# A nanobody against a bacterial thioredoxin

The nanobody covers a patch on thioredoxin from Tindallia where a short helix runs into a hydrophobic loop, with other loops and part of a strand at the rim.

Target sequence: MIKINTMKMWEACIEKQRIAMLYIGVTSCNVCHAMKPKIEKEMEKDPKVGIFEVNLDEIPEISGKHLVFAVPTLILFCQGKEIYRASRFIDIKELGMRLKVEVER

Starting nanobody: QVQLVETGGGSVQAGDSLTLSCAASERIDSFEHIGWYRQVPGKEREPVAALQSDVSETNYADSVEGRFTISRDNAKNTMYLRMSSLKPEDTAVYYCAALKPGGAGKIEFYWGQGTQVTVSS

Predicted structure:
Amino acid sequence: MIKINTMKMWEACIEKQRIAMLYIGVTSCNVCHAMKPKIEKEMEKDPKVGIFEVNLDEIPEISGKHLVFAVPTLILFCQGKEIYRASRFIDIKELGMRLKVEVER
Amino acid sequence: QVQLVETGGGSVQAGDSLTLSCAASERIDSFEHIGWYRQVPGKEREPVAALQSDVSETNYADSVEGRFTISRDNAKNTMYLRMSSLKPEDTAVYYCAALKPGGAGKIEFYWGQGTQVTVSS
Repeated sequence: MIKINTMKMWEACIEKQRIAMLYIGVTSCNVCHAMKPKIEKEMEKDPKVGIFEVNLDEIPEISGKHLVFAVPTLILFCQGKEIYRASRFIDIKELGMRLKVEVER
Repeated sequence: QVQLVETGGGSVQAGDSLTLSCAASERIDSFEHIGWYRQVPGKEREPVAALQSDVSETNYADSVEGRFTISRDNAKNTMYLRMSSLKPEDTAVYYCAALKPGGAGKIEFYWGQGTQVTVSS
């Protein structure tokens, strides 16, 4: 995953990708750390998807922009518009099925 | 710790308006973000609206944009969600939620207990 360091970087990244995934966590979140490698493995199937991560401890303002009040949170965007999200428990099968639909369009 | 208490839920008819309140145990401007999310039975919780503490930005889910308005009264430590043009699809338990820098700079999340909103056709 590409680490997002600023809001400006995120705005530029989401503009450049037809399909983007944002993975949102905090440093103290053990579930966030455990889920990350599982998500990365699933995302290897779809190399056209830009995959990004953010730590709310570093960029807390992204939480209000994307309505994030729990971690982990995963959001899929198509052409900058949110098309899917999951919080706390991320169903990898559901994620993969949703990505397949959007990648094949 | 921070307590969030939702009030104002109830049963209404489609097309009606309803205003939810979230009373906080501390100042609303002490939060990085505060807002609302909802849960329809059998589905995941979904975001509704968020208010950034500096009041320069409000954000809404697409399904409620143009119908719902988030606001606050700092003197009362209270956040509001004014819901208009209510639809049966808006039926859910509504939760107040907040994000705050905690001790040692760590982000902390707070949630209320929820209030039921039921919209009949």

Numbering is sequential along each chain, with no antibody scheme. All structures and outcomes here are computed, and no experiment has confirmed them.

At the start, the target's F69 is surrounded by the binder's H33, A50, A97, F109 and W111. The binder's CDR1 and CDR2 meet the helix, P60 to K65, while CDR3 reaches the target's L56 and D57.

## The helix and the hydrophobic loop

The first design pairs N59Y with I107Q and is expected to be a weaker binder than the start. Originally, N59 in CDR2 hydrogen-bonds to the target's G64 backbone and rests against K65 and L67, while I107 in CDR3 lies on the target's L56 and D57. The variant has no reliable placement, so its contacts are unknown. Losing either a compact amide or a hydrophobic side chain could be responsible.

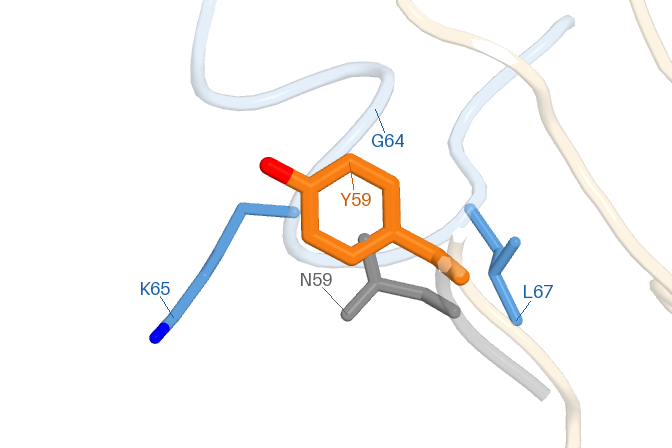
N59Y beside target G64, K65 and L67, with the old side chain gray, the new one orange and target residues blue. Each close-up shows one of several predicted models, with close polar atoms joined by dashes; the description keeps to bonds found in a majority of the models.

With A97Y and L99F in CDR3, predicted binding is greatly reduced. A97 sits against the target's F69, and L99 only grazes its L56, S63 and V68. The variant cannot be placed with confidence; the added rings may need more room than this surface leaves.

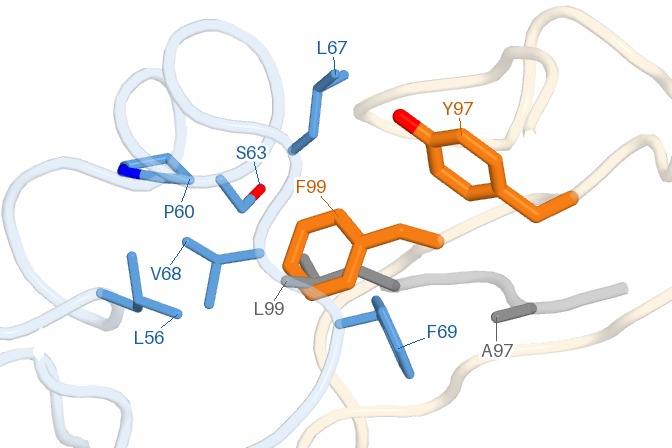
L99F and A97Y near target L56, S63, V68 and F69.

Combining N59Y with F109Y is disfavored by the calculation, and the binding arrangement becomes uncertain. F109 in CDR3 normally covers the target's L56, F69, A70 and V71. Tyrosine adds a hydroxyl that may be costly to bury there, though N59Y could also explain the loss.

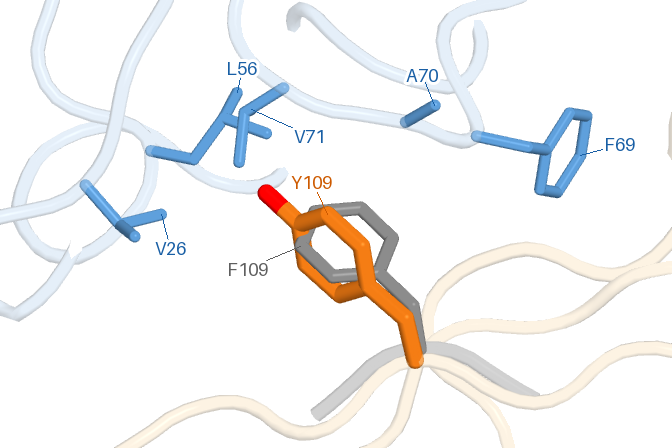
F109Y overlaid on the earlier pose, with target L56, F69, A70 and V71.

A design carrying A98Y and F109Y is expected to be a much weaker binder. A98 in CDR3 only brushes the target's F69, and no dependable complex emerges for the variant. A large ring at binder position 98 might disturb the base of CDR3, adding to any cost from F109Y.

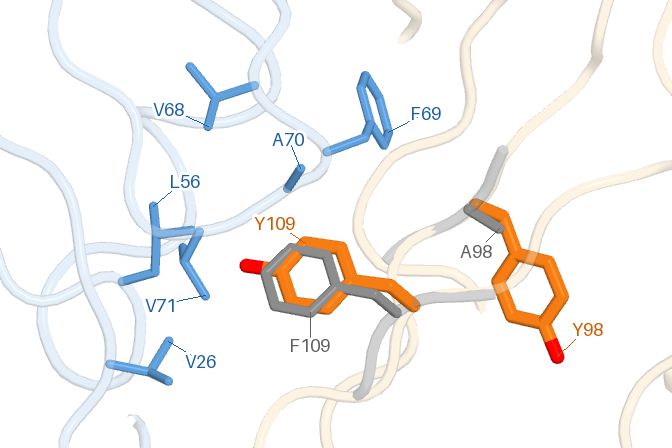
F109Y and A98Y near target L56, F69, A70 and V71.

H33F alone is strongly disfavored. H33 in CDR1 contacts the target's E61, S63, G64 and F69, hydrogen-bonding to S63 and the G64 backbone. Phenylalanine is larger and cannot make those bonds. With no trustworthy pose to inspect, crowding against the helix is a plausible but unproven explanation.

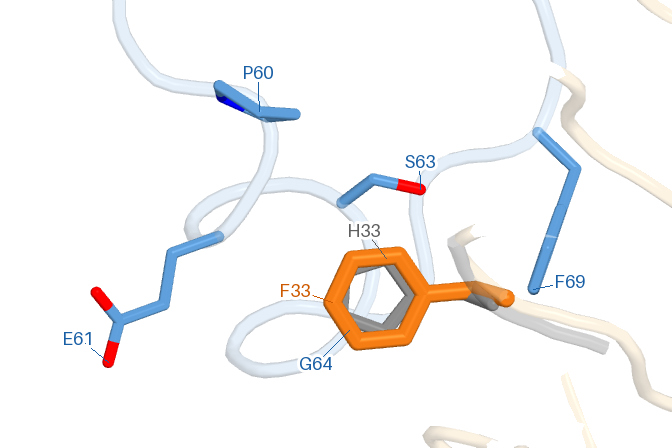
H33F with target P60, E61, S63, G64 and F69.

Predicted binding falls sharply for A50R with F109Y, and the model cannot settle the nanobody on the target. A50 in CDR2 presents only a methyl group to the target's F69. A long, charged arginine probably fits poorly there, although the two swaps cannot be separated.

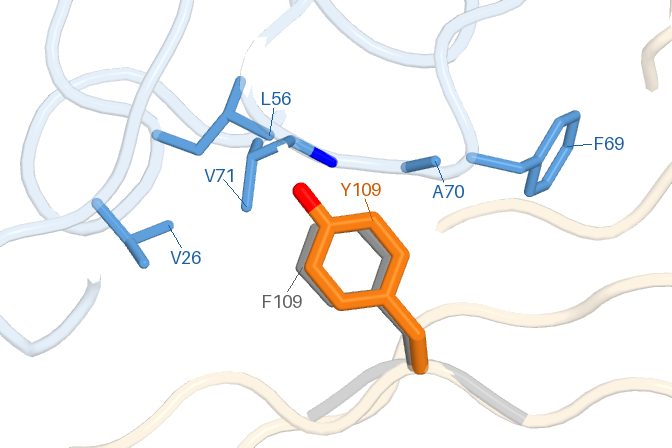
F109Y laid onto the earlier pose, near target L56, F69, A70 and V71.

The pair L99N and F109M is expected to weaken binding, again without a reliable complex. Asparagine puts a polar group where leucine skirted the target's L56 and V68. Methionine keeps binder position 109 hydrophobic but gives up the flat, rigid ring, so shape may matter as well.

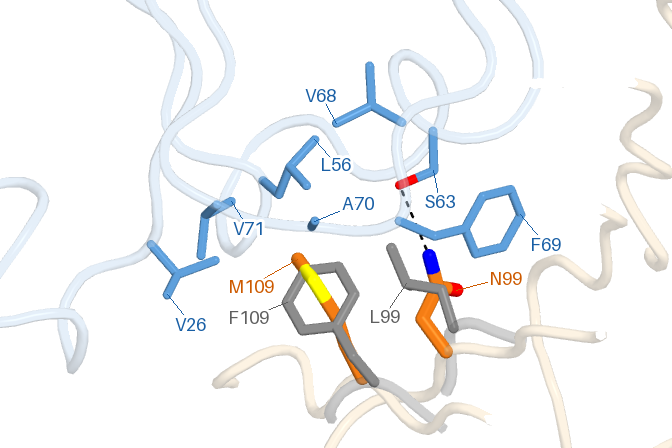
F109M and L99N with target L56, V68, F69 and V71.

## CDR1, CDR2 and the CDR3 rim

On its own, I107Y reduces predicted binding. I107 leans on the target's L56 and D57 and hydrogen-bonds to D57 through its own backbone. Tyrosine could in principle keep that bond, but the variant's placement is unresolved. This spot may suit isoleucine's compact, branched shape.

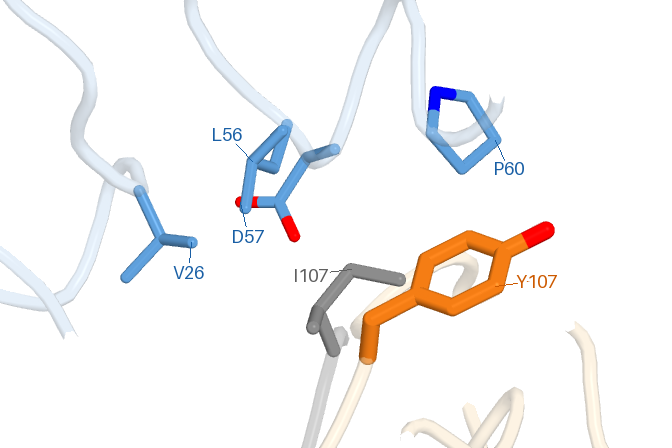
I107Y near target V26, L56, D57 and P60.

I34H in CDR1 leaves predicted binding essentially unchanged. Both side chains make only glancing contact with the target's F69. Nearby, the binder's H33 trades its hydrogen bond to target S63 for one to the P60 backbone, binder Y37 gains bonds to the backbone of target L67 and F69, and F109 loses target A70. These shifts seem to cancel, and the swap is not kept.

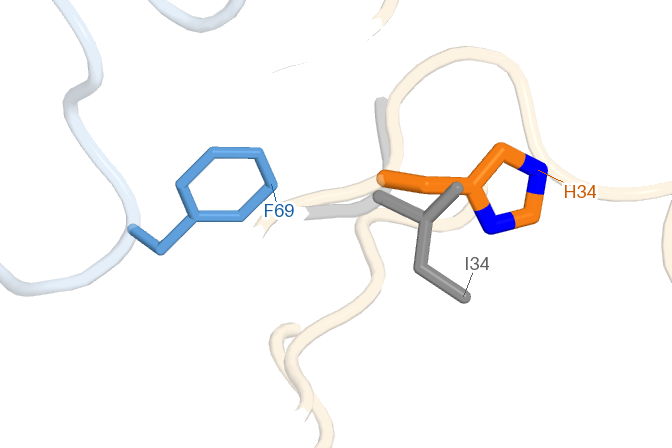
I34H beside target F69.

The calculation heavily disfavors H33Y with I107L and finds no convincing pose. Tyrosine can hydrogen-bond, but it is bulkier than the histidine facing the target's S63 and G64, which fits the crowding idea from H33F. Leucine also changes the branching next to the target's L56.

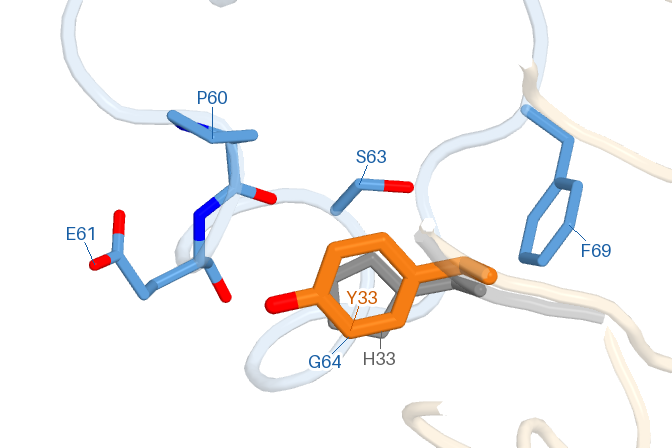
H33Y with target P60, E61, S63, G64 and F69.

N59D with I107M is expected to give a far weaker binder, with no well-defined placement. Aspartate lacks the amide hydrogens that asparagine can offer the target's G64 backbone, and methionine is more flexible than the isoleucine on target L56. Either could matter, and the start remains the best design so far.

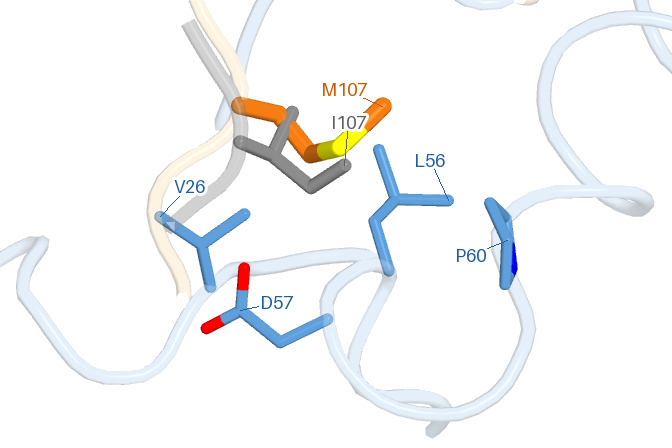
I107M near target V26, L56, D57 and P60.

The single swap P101R in CDR3 improves predicted binding. Proline makes no lasting contact, whereas arginine hydrogen-bonds to the backbone of the target's D57, although the binder's I107 stops resting against that residue. Arginine's reach probably helps, and its positive charge may suit the acidic surroundings. This becomes the best design so far.

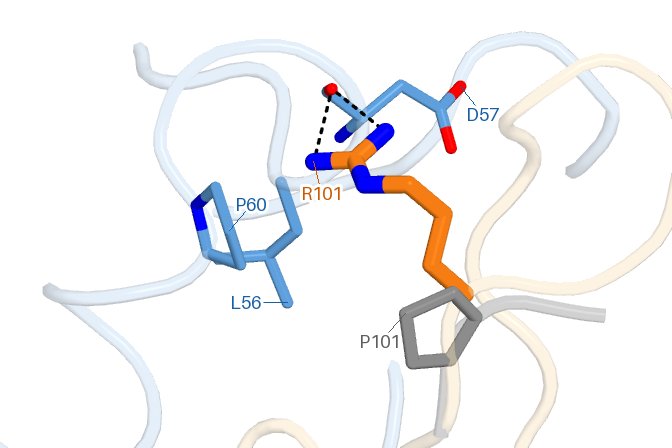
P101R with target L56, D57 and P60.

Applying E57P and R101T to that design greatly reduces predicted binding and leaves the pose in doubt. Threonine is probably too short to reproduce R101's bond to the target's D57. The binder's own E57 only skims target K65, but proline there could distort CDR2. R101 stays.

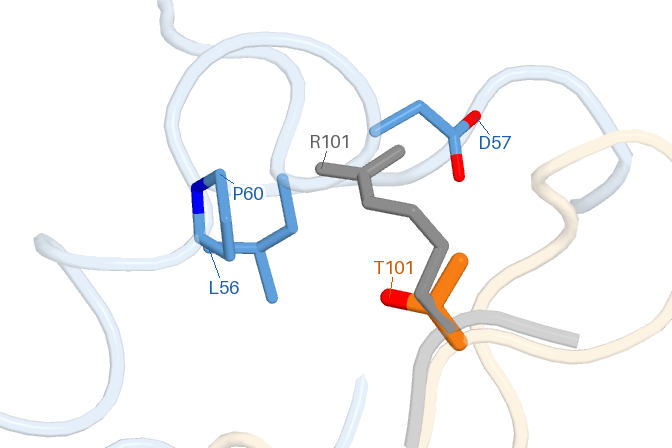
R101T near target L56, D57 and P60.

H33L with K106Y is favored by the calculation. Leucine gives up H33's hydrogen bond to the target's S63, keeps contact with S63 and G64, and reaches F69, so that bond appears dispensable. In CDR3, K106 hardly meets the target's D57, while tyrosine lies against both T27 and D57. The binder's F109 also gains target V26. Broader packing may explain the gain, though neither swap can be credited alone. Both enter the best design so far.

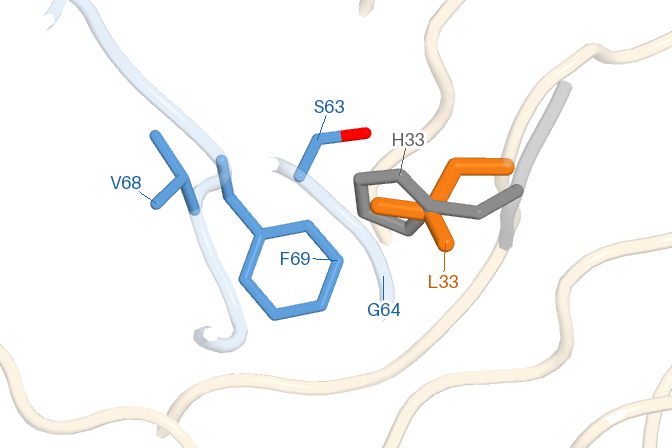
H33L with target S63, G64, V68 and F69.

## The CDR3 aromatics and the helix face

A design with Y106F and F109Y is expected to be a much weaker binder, and it docks differently. Binder residue 106 leaves the target's T27 and D57 for K81 and I83. Residue 109 leaves the hydrophobic patch for target K65, H66, L67 and E82, hydrogen-bonding to H66 and E82. The move is consistent with a hydroxyl being unwelcome in the original patch, though Y106F may contribute. Neither swap is kept.

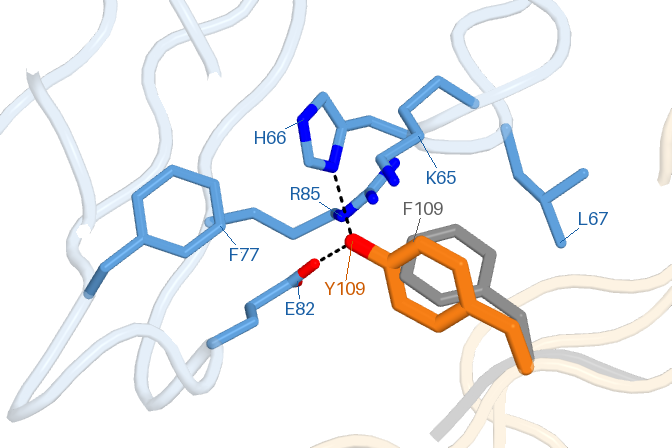
F109Y with the old binder laid onto the new pose, near target K65, H66, L67 and E82.

Predicted binding improves with E32L and L33V in CDR1. E32 by now only grazes the target's P60, while leucine settles against it, a sensible match for proline's nonpolar ring. Valine keeps target S63 and G64 but loses F69. The binder's A50 gains target G64, and N59 regains K65. A smaller side chain at 33 may let the helix sit closer, though the swaps' shares are unknown. Both join the best design so far.

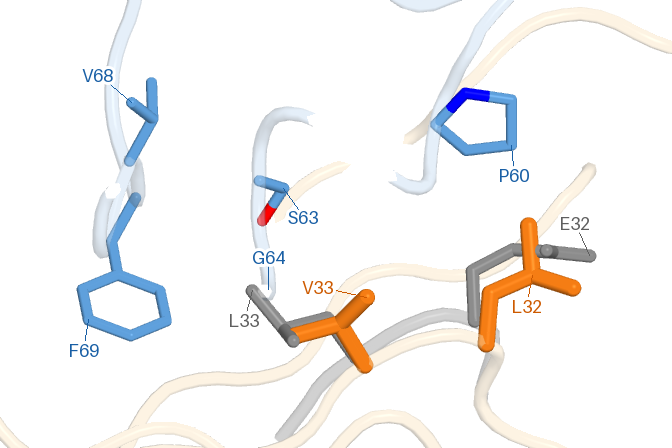
L33V and E32L with target P60, S63, G64 and F69.

A50L with F109L is strongly disfavored and yields no credible complex. A50 now touches the target's G64 and F69, where leucine may be too large. At binder position 109, leucine may be too small to span target V26, L56, F69, A70 and V71. Both swaps are dropped.

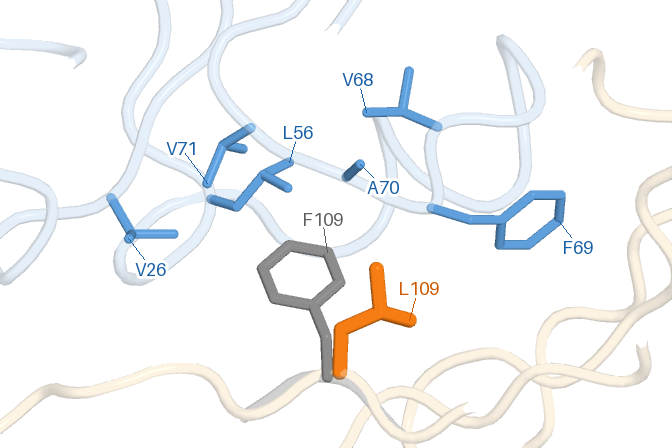
F109L overlaid on the earlier pose, with target V26, L56, F69, A70 and V71.

## The whole interface

The best design overall carries E32L, L33V in place of the original H33, P101R and K106Y. Its interface is confidently modelled, and it is expected to be a much stronger binder than the start.

Final nanobody: QVQLVETGGGSVQAGDSLTLSCAASERIDSFLVIGWYRQVPGKEREPVAALQSDVSETNYADSVEGRFTISRDNAKNTMYLRMSSLKPEDTAVYYCAALKRGGAGYIEFYWGQGTQVTVSS

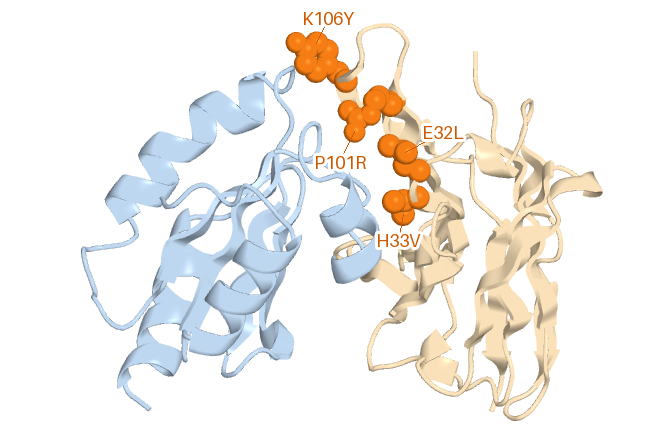
The final complex, with the target pale blue, the binder pale orange and the side chains that differ from the start as orange spheres.

The predictions favor preserving the core around the target's F69. On the binder, that means small side chains at A50 and A97, a plain aromatic ring at F109, and framework W111, which hydrogen-bonds to the F69 backbone. They also favor keeping N59's amide by the target's G64 and the branched I107 on its L56. Of these positions, only 107 was changed alone, so the other preferences are less certain.

The predicted gains lie around that core. Facing the target's helix, the favored designs have leucine at binder position 32 and an aliphatic side chain at 33. Near the target's D57, they have a long hydrogen-bond donor, R101, and a broad ring, Y106; only R101's benefit is isolated. The calculation argues against phenylalanine or tyrosine at binder position 33, added bulk at 50, 97, 98 or 107, and tyrosine or aliphatic replacements for F109.